Q: A loop tyrosine sits at one edge of a mostly helical site on the target, a YdhG-like domain-containing protein from Actinomycetes. The binder is a nanobody, and both chains are numbered sequentially.

The target: MPGELEAMLAGLEEPTRAAVVRVYDRARALVPDAVDGLGYGMPALVHRGRPLVAVRPAARHIGLYPFSPAAIDAVRPELVGFALSKGTVRFTPERPVPDDVLDRLLTVRRDEIECA

The starting binder: EVQLVESGGGVVQPGGSLRLSCAASGFTLSKAGTYWYRQAAGIERELIASIYLDGSTSYVDSVKGRFTISRDNSENTMYLQMNSLRAEDTGLYYCARLQRKKGPDDGGNPGGYIYWGQGTLVTVSS

Backbone model:
């Protein structure tokens, strides 16, 4: 389906591109069946027809969207020092979400999709 | 209706062991992500152990090597084996499950809900 994720990644410069790619690489490792698509108009990985994760760079931060406040809540105590908003974790290339926390967050969202 | 009922809490000396149970009804444990959380007084509830749908497990660093999450699908019951208990393990222990929200997910709303049991109290007294 859409090349919009590829196009978005191609338009990014370092170190932002590497920080964004890292999230998608871990998500693909956790959910090998996920495909490129759209989540509410954003380029995203999609699993079983539901958005799994989107990563949205902005001027001063990168937004991590797991499409699940419950997944964020599951790891909230491990996200001290990160700016959180509804359904979003904000990070930067200099301060990424740690790998193990990212993996737990994404695995909760995967299970949320699959238990439906 | 979904219900989670914890049991097995109590008073134990440091270095001791307890096994917590979580009896589930209204859903099949192997078909949902299920978790143990704990809450000490004045602190936010924290995830400590998980069993995911694929059967894999995850632990936070503070309990790794001391706690083991497991489930018995024939009894629809989840367990937390707690060894080498410390005073800082004192708290209310909840089992929990993730339930997906009906209808389509949206970018600003919960994709699901966490259902909690009532909790079982663990006191590690020195």
């Amino acid at each position: 389906m859409p090349g919009e994720l590829e196009a978005m990644l191609a338009g990014l410069e370092e170190p932002t591109r590497a920080a964004v790619v890292r999230v998608y690489d871990r998500a693909r490792a956790l959910v090998p069946d996920a495909v490129d698509g759209l989540g509410y108009g954003m380029p995203a990985l999609v699993h079983r027809g539901r958005p799994l994760v989107a990563v949205r760079p902005a001027a001063r931060h990168i937004g991590l969207y797991p499409f699940s406040p419950a997944a964020i809540d599951a790891v909230r105590p491990e996200l001290v020092g990160f700016a959180l908003s509804k359904g979003t974790v904000r990070f930067t290339p200099e301060r990424p979400v740690p790998d193990d926390v990212l993996d737990r967050l994404l695995t909760v969202r995967r299970d949320e999709i699959e238990c439906a | 209706e979904v219900q989670l009922v914890e049991s097995g809490g109590g008073v134990v000396q440091p270095g001791g062991s307890l096994r917590l149970s979580c009896a589930a009804s209204g859903f099949t444990l192997s078909k949902a992500g299920t978790y143990w959380y704990r809450q000490a007084a004045g602190i936010e509830r924290e995830l400590i152990a998980s069993i995911y749908l694929d059967g894999s497990t995850s632990y936070v660093d503070s309990v790794k090597g001391r706690f083991t999450i497991s489930r018995d699908n024939s009894e629809n019951t989840m367990y937390l084996q707690m060894n080498s208990l410390r005073a800082e393990d004192t708290g209310l222990y909840y089992c929990a499950r993730l339930q997906r929200k009906k209808g389509p997910d949206d970018g600003g709303n919960p994709g699901g809900y966490i259902y909690w049991g009532q909790g079982t109290l663990v006191t590690v007294s020195s």

How certain are the answers?

A: Structures and outcomes alike are computed, so they are plausible but unmeasured. Each candidate is built on, and compared with, the best design so far: the incumbent.

Q: Does Y35L make the binder stick better?

A: No, predicted binding is far worse. The binder's Tyr35, in CDR1, only grazes target Val108, yet with leucine no reliable binding arrangement emerges. That faint contact doesn't explain so large a loss.

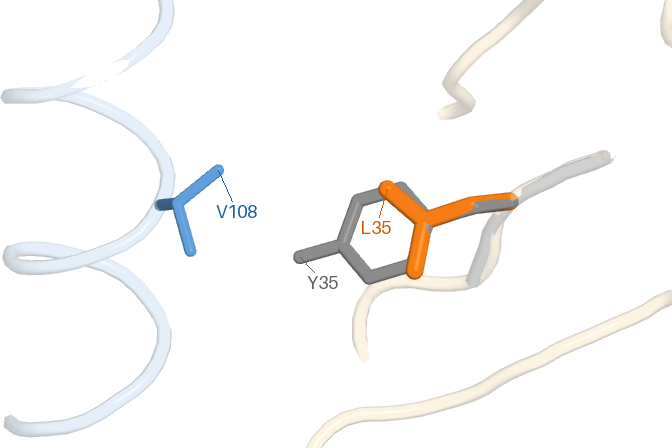
Y35L is overlaid on the earlier pose beside target Val108, with the old side chain gray, the new one orange and target residues blue. Dashes in these pictures mark polar contacts in a single prediction; only those that persist from model to model count as bonds in the text.

Q: What would you anticipate from L98Y with R100M?

A: A steep predicted decline. In the binder's CDR3, Leu98 rests against target Val108 and Glu112, while Arg100 meets target Glu112, Ala116 and the like-charged Arg50. Methionine would remove that repulsion, but the candidate finds no convincing fit, and either mutation could be responsible.

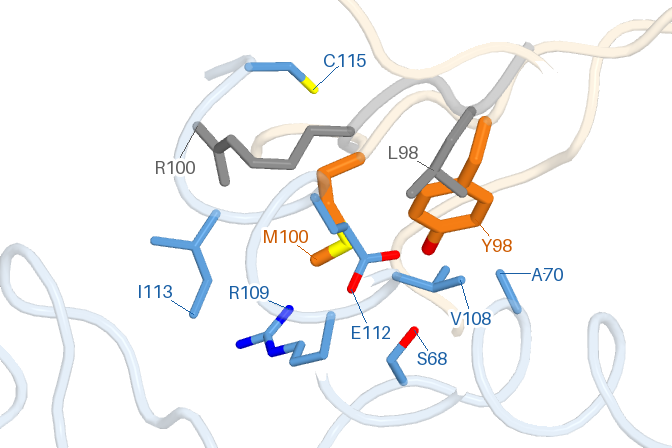
L98Y and R100M are overlaid on the earlier pose, with target residues including Val108, Glu112 and Cys115.

Q: How does L53R look for binding?

A: Poor; modelled binding deteriorates sharply. The binder's Leu53, in CDR2, nestles against target Asp111, Glu114 and Cys115, with a backbone hydrogen bond to Asp111. Arginine leaves the placement uncertain despite those acidic neighbours, suggesting that fit matters more here than charge.

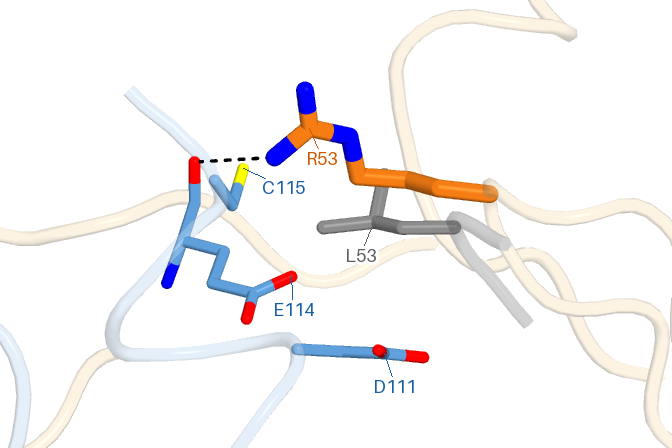
L53R is shown with target Asp111, Glu114 and Cys115.

Q: Is S58L likely to strengthen binding?

A: No, it is predicted to weaken it greatly. The binder's Ser58, in CDR2, just brushes target Arg104, and leucine yields no dependable complex. A larger, greasy side chain may not suit that polar spot.

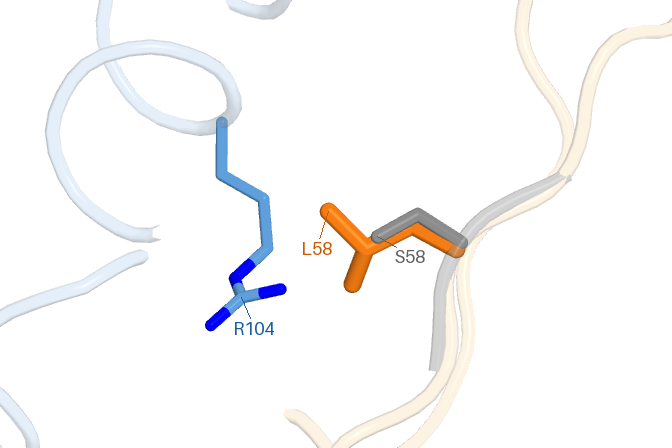
S58L is overlaid on the earlier pose beside target Arg104.

Q: Does Y52F give a better grip?

A: No, computed binding is worse. The binder's Tyr52, in CDR2, lies against target Thr107 and Asp111. With phenylalanine the nanobody sits differently, and the ring meets target Arg26 instead. The missing hydroxyl may help favor the original orientation.

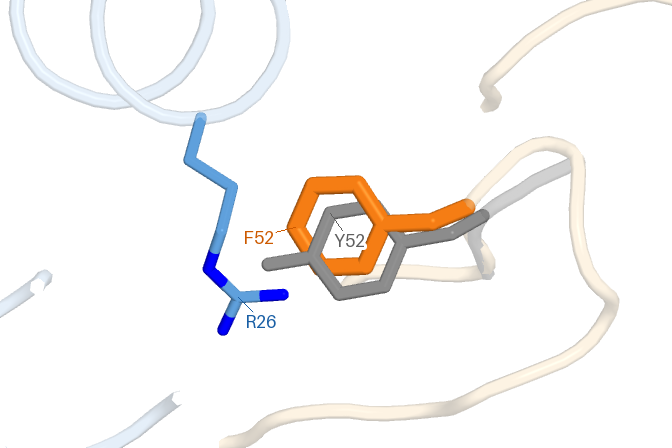
Y52F is shown with target Arg26, the old binder overlaid on the new pose.

Q: What outcome would you expect from Y35N?

A: A large predicted decline. Asparagine replaces the binder ring that skims target Val108, and no clear placement remains. Since both a polar and an aliphatic substitute fare badly, the tyrosine may support the binder's own shape.

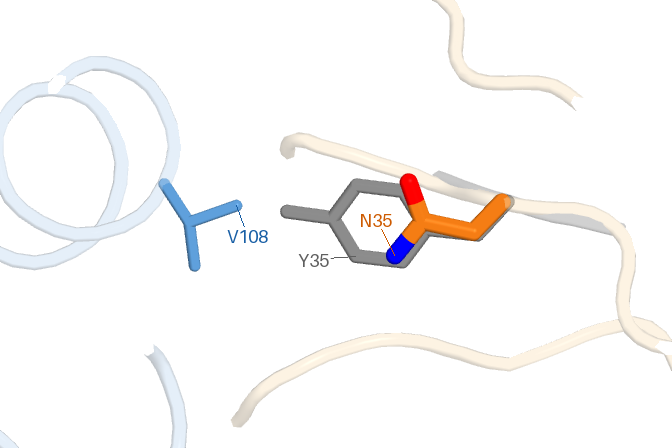
Y35N is overlaid on the earlier pose beside target Val108.

Q: How do L53F and D105L look together?

A: Poor, with far weaker predicted binding and no settled arrangement. Phenylalanine adds bulk where binder Leu53 fits against the target helix. Leucine removes the charge that binder Asp105, in CDR3, uses for salt bridges to target Arg50 and Arg109. Their effects can't be separated.

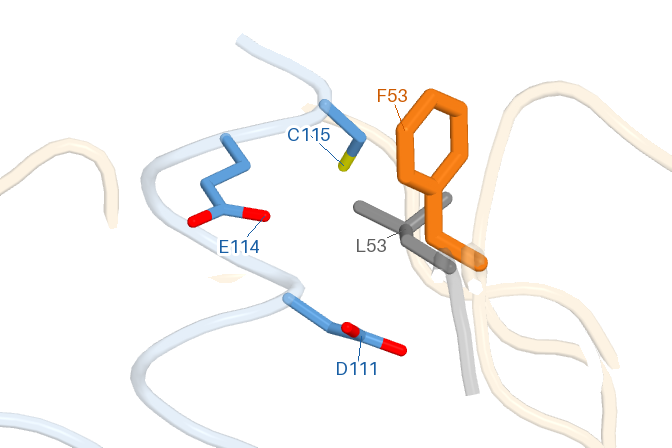
L53F is shown with target Asp111, Glu114 and Cys115.

Q: Is Y52V likely to help?

A: No, modelled binding is far weaker, with no trustworthy fit. A short, branched valine probably cannot cover target Thr107 and Asp111 as the tyrosine ring does.

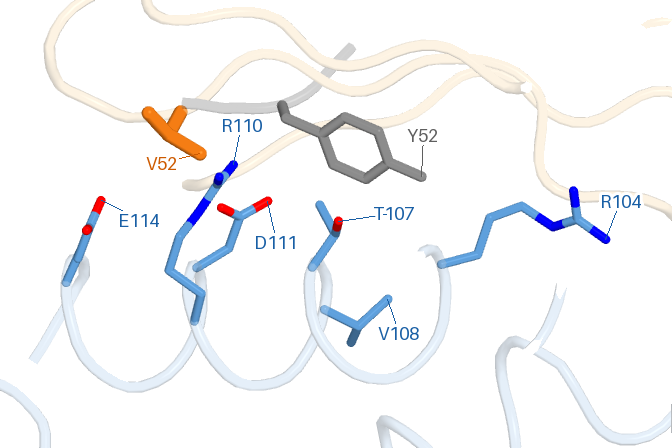
Y52V is shown with target residues including Thr107 and Asp111.

Q: Do Y52H and S58R make the binder stick better?

A: No, predicted binding is worse. Binder His52 keeps the tyrosine's packing and adds a hydrogen bond to target Asp111, while binder Arg58 forms one to target Thr107. The binder's Arg100 gains another to the backbone of target Cys115 but loses touch with target Ala116. The new bonds may not repay the cost of pulling polar groups out of water.

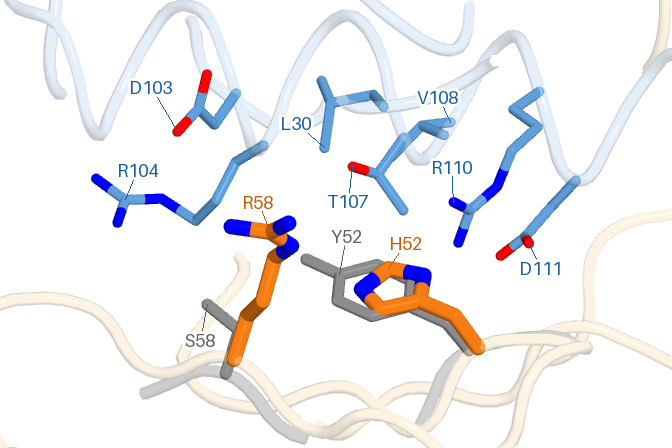
Y52H and S58R are shown with target residues including Arg104, Thr107 and Asp111.

Q: What would you anticipate from D54E with G107I?

A: A decline in computed binding. In the binder's CDR2, Glu54 keeps the aspartate's salt bridge to target Arg110 and adds packing. In its CDR3, Ile107 leans on target Tyr40, the loop tyrosine, and makes a backbone hydrogen bond to it, where glycine hardly made contact. These gains don't explain the decline.

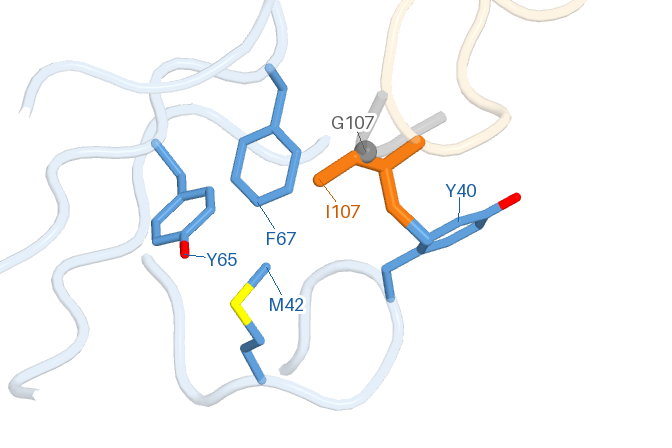
G107I is shown with target Tyr40, Met42, Tyr65 and Phe67.

Q: How does D54E look alone?

A: Poor; predicted binding deteriorates. The salt bridge to target Arg110 again survives, with extra packing. Glutamate's longer, more flexible side chain may cost more to hold in place.

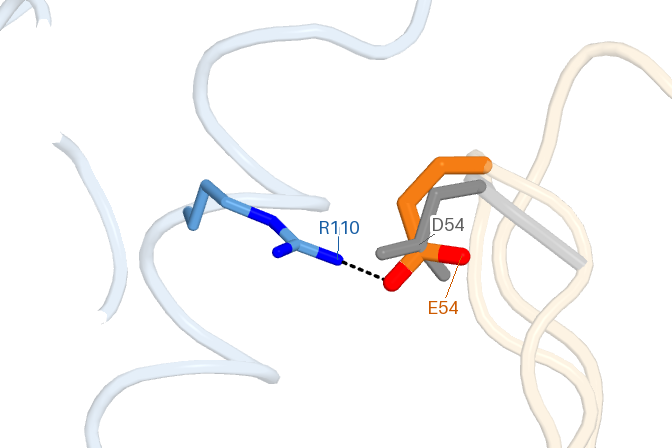
D54E is shown with target Arg110.

Q: Is D106P likely to strengthen binding?

A: Yes, it is predicted to, and this candidate becomes the incumbent. Binder Pro106 keeps the aspartate's backbone hydrogen bond to target Tyr40. Elsewhere, binder Arg100 loses its packing against target Glu112, and binder Asp105 its salt bridge to target Arg50. The contacts don't account for the gain; proline may stiffen CDR3 in a useful shape.

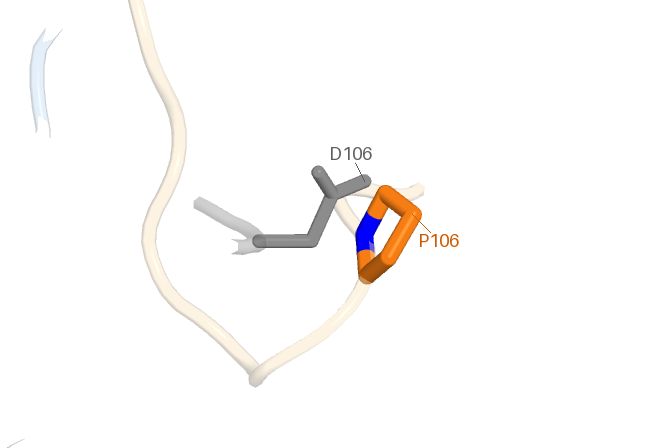
D106P is shown with the old binder overlaid on the new pose and no target residue near enough to draw.

Q: Does P110V make the binder hold on better?

A: No, predicted binding stays roughly where it was, so the incumbent stands. The binder's Pro110, in CDR3, rests against target Arg50. Valine keeps that contact, reaches target Glu112 and Ala116, and makes a backbone hydrogen bond to target Arg109. Binder Asp105 also regains its salt bridge to target Arg50, all without evident benefit.

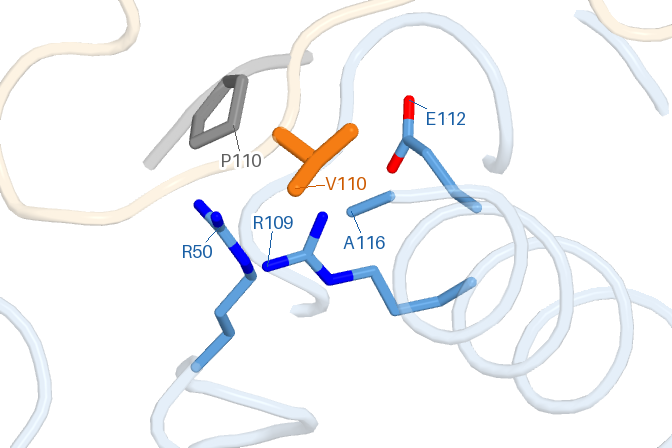
P110V is shown with target Arg50, Arg109, Glu112 and Ala116.

Q: What would you expect from Y52L with L98I?

A: A severe predicted decline, with no reliable placement. The binder loses its ring against target Thr107 and Asp111, and isoleucine shifts the branching where binder Leu98 meets target Val108, Asp111 and Glu112. Earlier candidates make the lost tyrosine a suspect, but neither mutation is isolated.

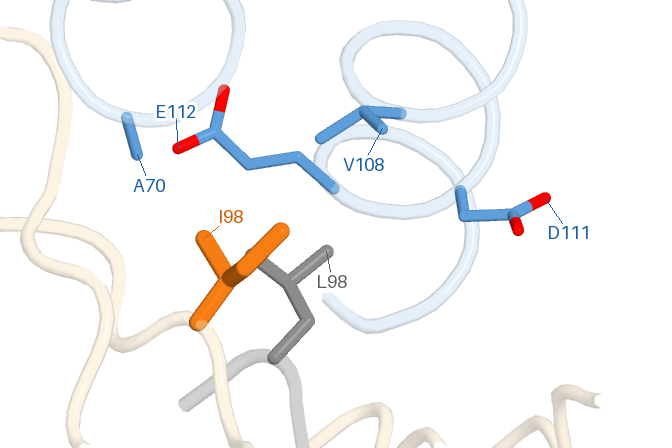
L98I is shown with target Ala70, Val108, Asp111 and Glu112.

Q: How do D105G and G111L look?

A: Promising: modelled binding improves, making this the incumbent. Binder Asp105 has no persistent target contact by now, nor does glycine. Binder Gly111 only skims target Glu112, whereas leucine also brushes target Phe67, Ser68, Pro69 and Arg109.

Elsewhere, binder Asn109 gains a hydrogen bond to target Tyr40, and binder Arg100 settles against target Cys115. Binder Tyr59 loses a backbone hydrogen bond to target Arg104, and binder Leu98 its packing against target Val108. CDR3 may be seating itself better, though neither mutation can take sole credit.

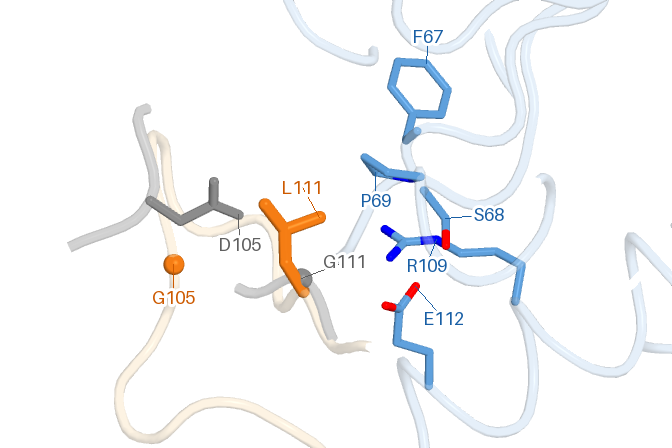
G111L and D105G are shown with target Phe67, Ser68, Pro69, Arg109 and Glu112.

Q: Which design ranks best overall?

A: The one carrying D105G, D106P and G111L. It is predicted to bind far better than the start, with a confidently modelled interface.

Its sequence: EVQLVESGGGVVQPGGSLRLSCAASGFTLSKAGTYWYRQAAGIERELIASIYLDGSTSYVDSVKGRFTISRDNSENTMYLQMNSLRAEDTGLYYCARLQRKKGPGPGGNPLGYIYWGQGTLVTVSS

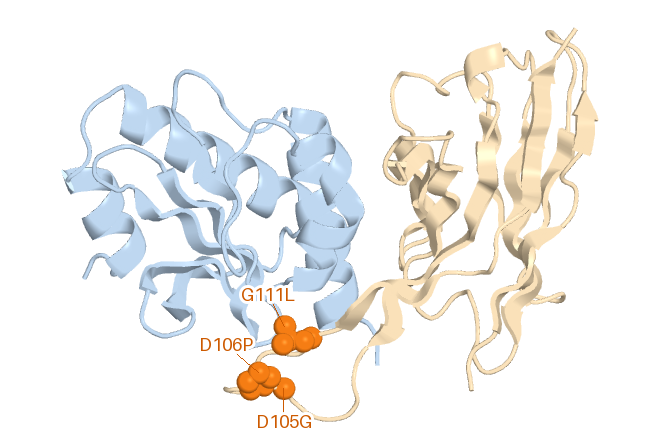
The whole final complex shows the target in pale blue and the binder in pale orange, with side chains that differ from the start as orange spheres.

Q: What does this target want from a binder?

A: Along the target helix, the predictions favor binder Tyr35 against target Val108, binder Tyr52 against target Thr107, and the short binder Asp54 paired with target Arg110. They favor leucines at binder positions 53 and 98 around target Asp111, although Leu98 is only ever changed alongside another residue.

In the binder's CDR3, they favor Pro106 and the pairing of Gly105 with Leu111, with Pro106 and Asn109 hydrogen-bonding to target Tyr40. Binder position 110 accepts proline or valine.

They disfavor replacing either of those binder tyrosines, putting arginine at its position 53 or leucine at 58, and lengthening its Asp54. Extra contacts alone are no assurance of better predicted binding.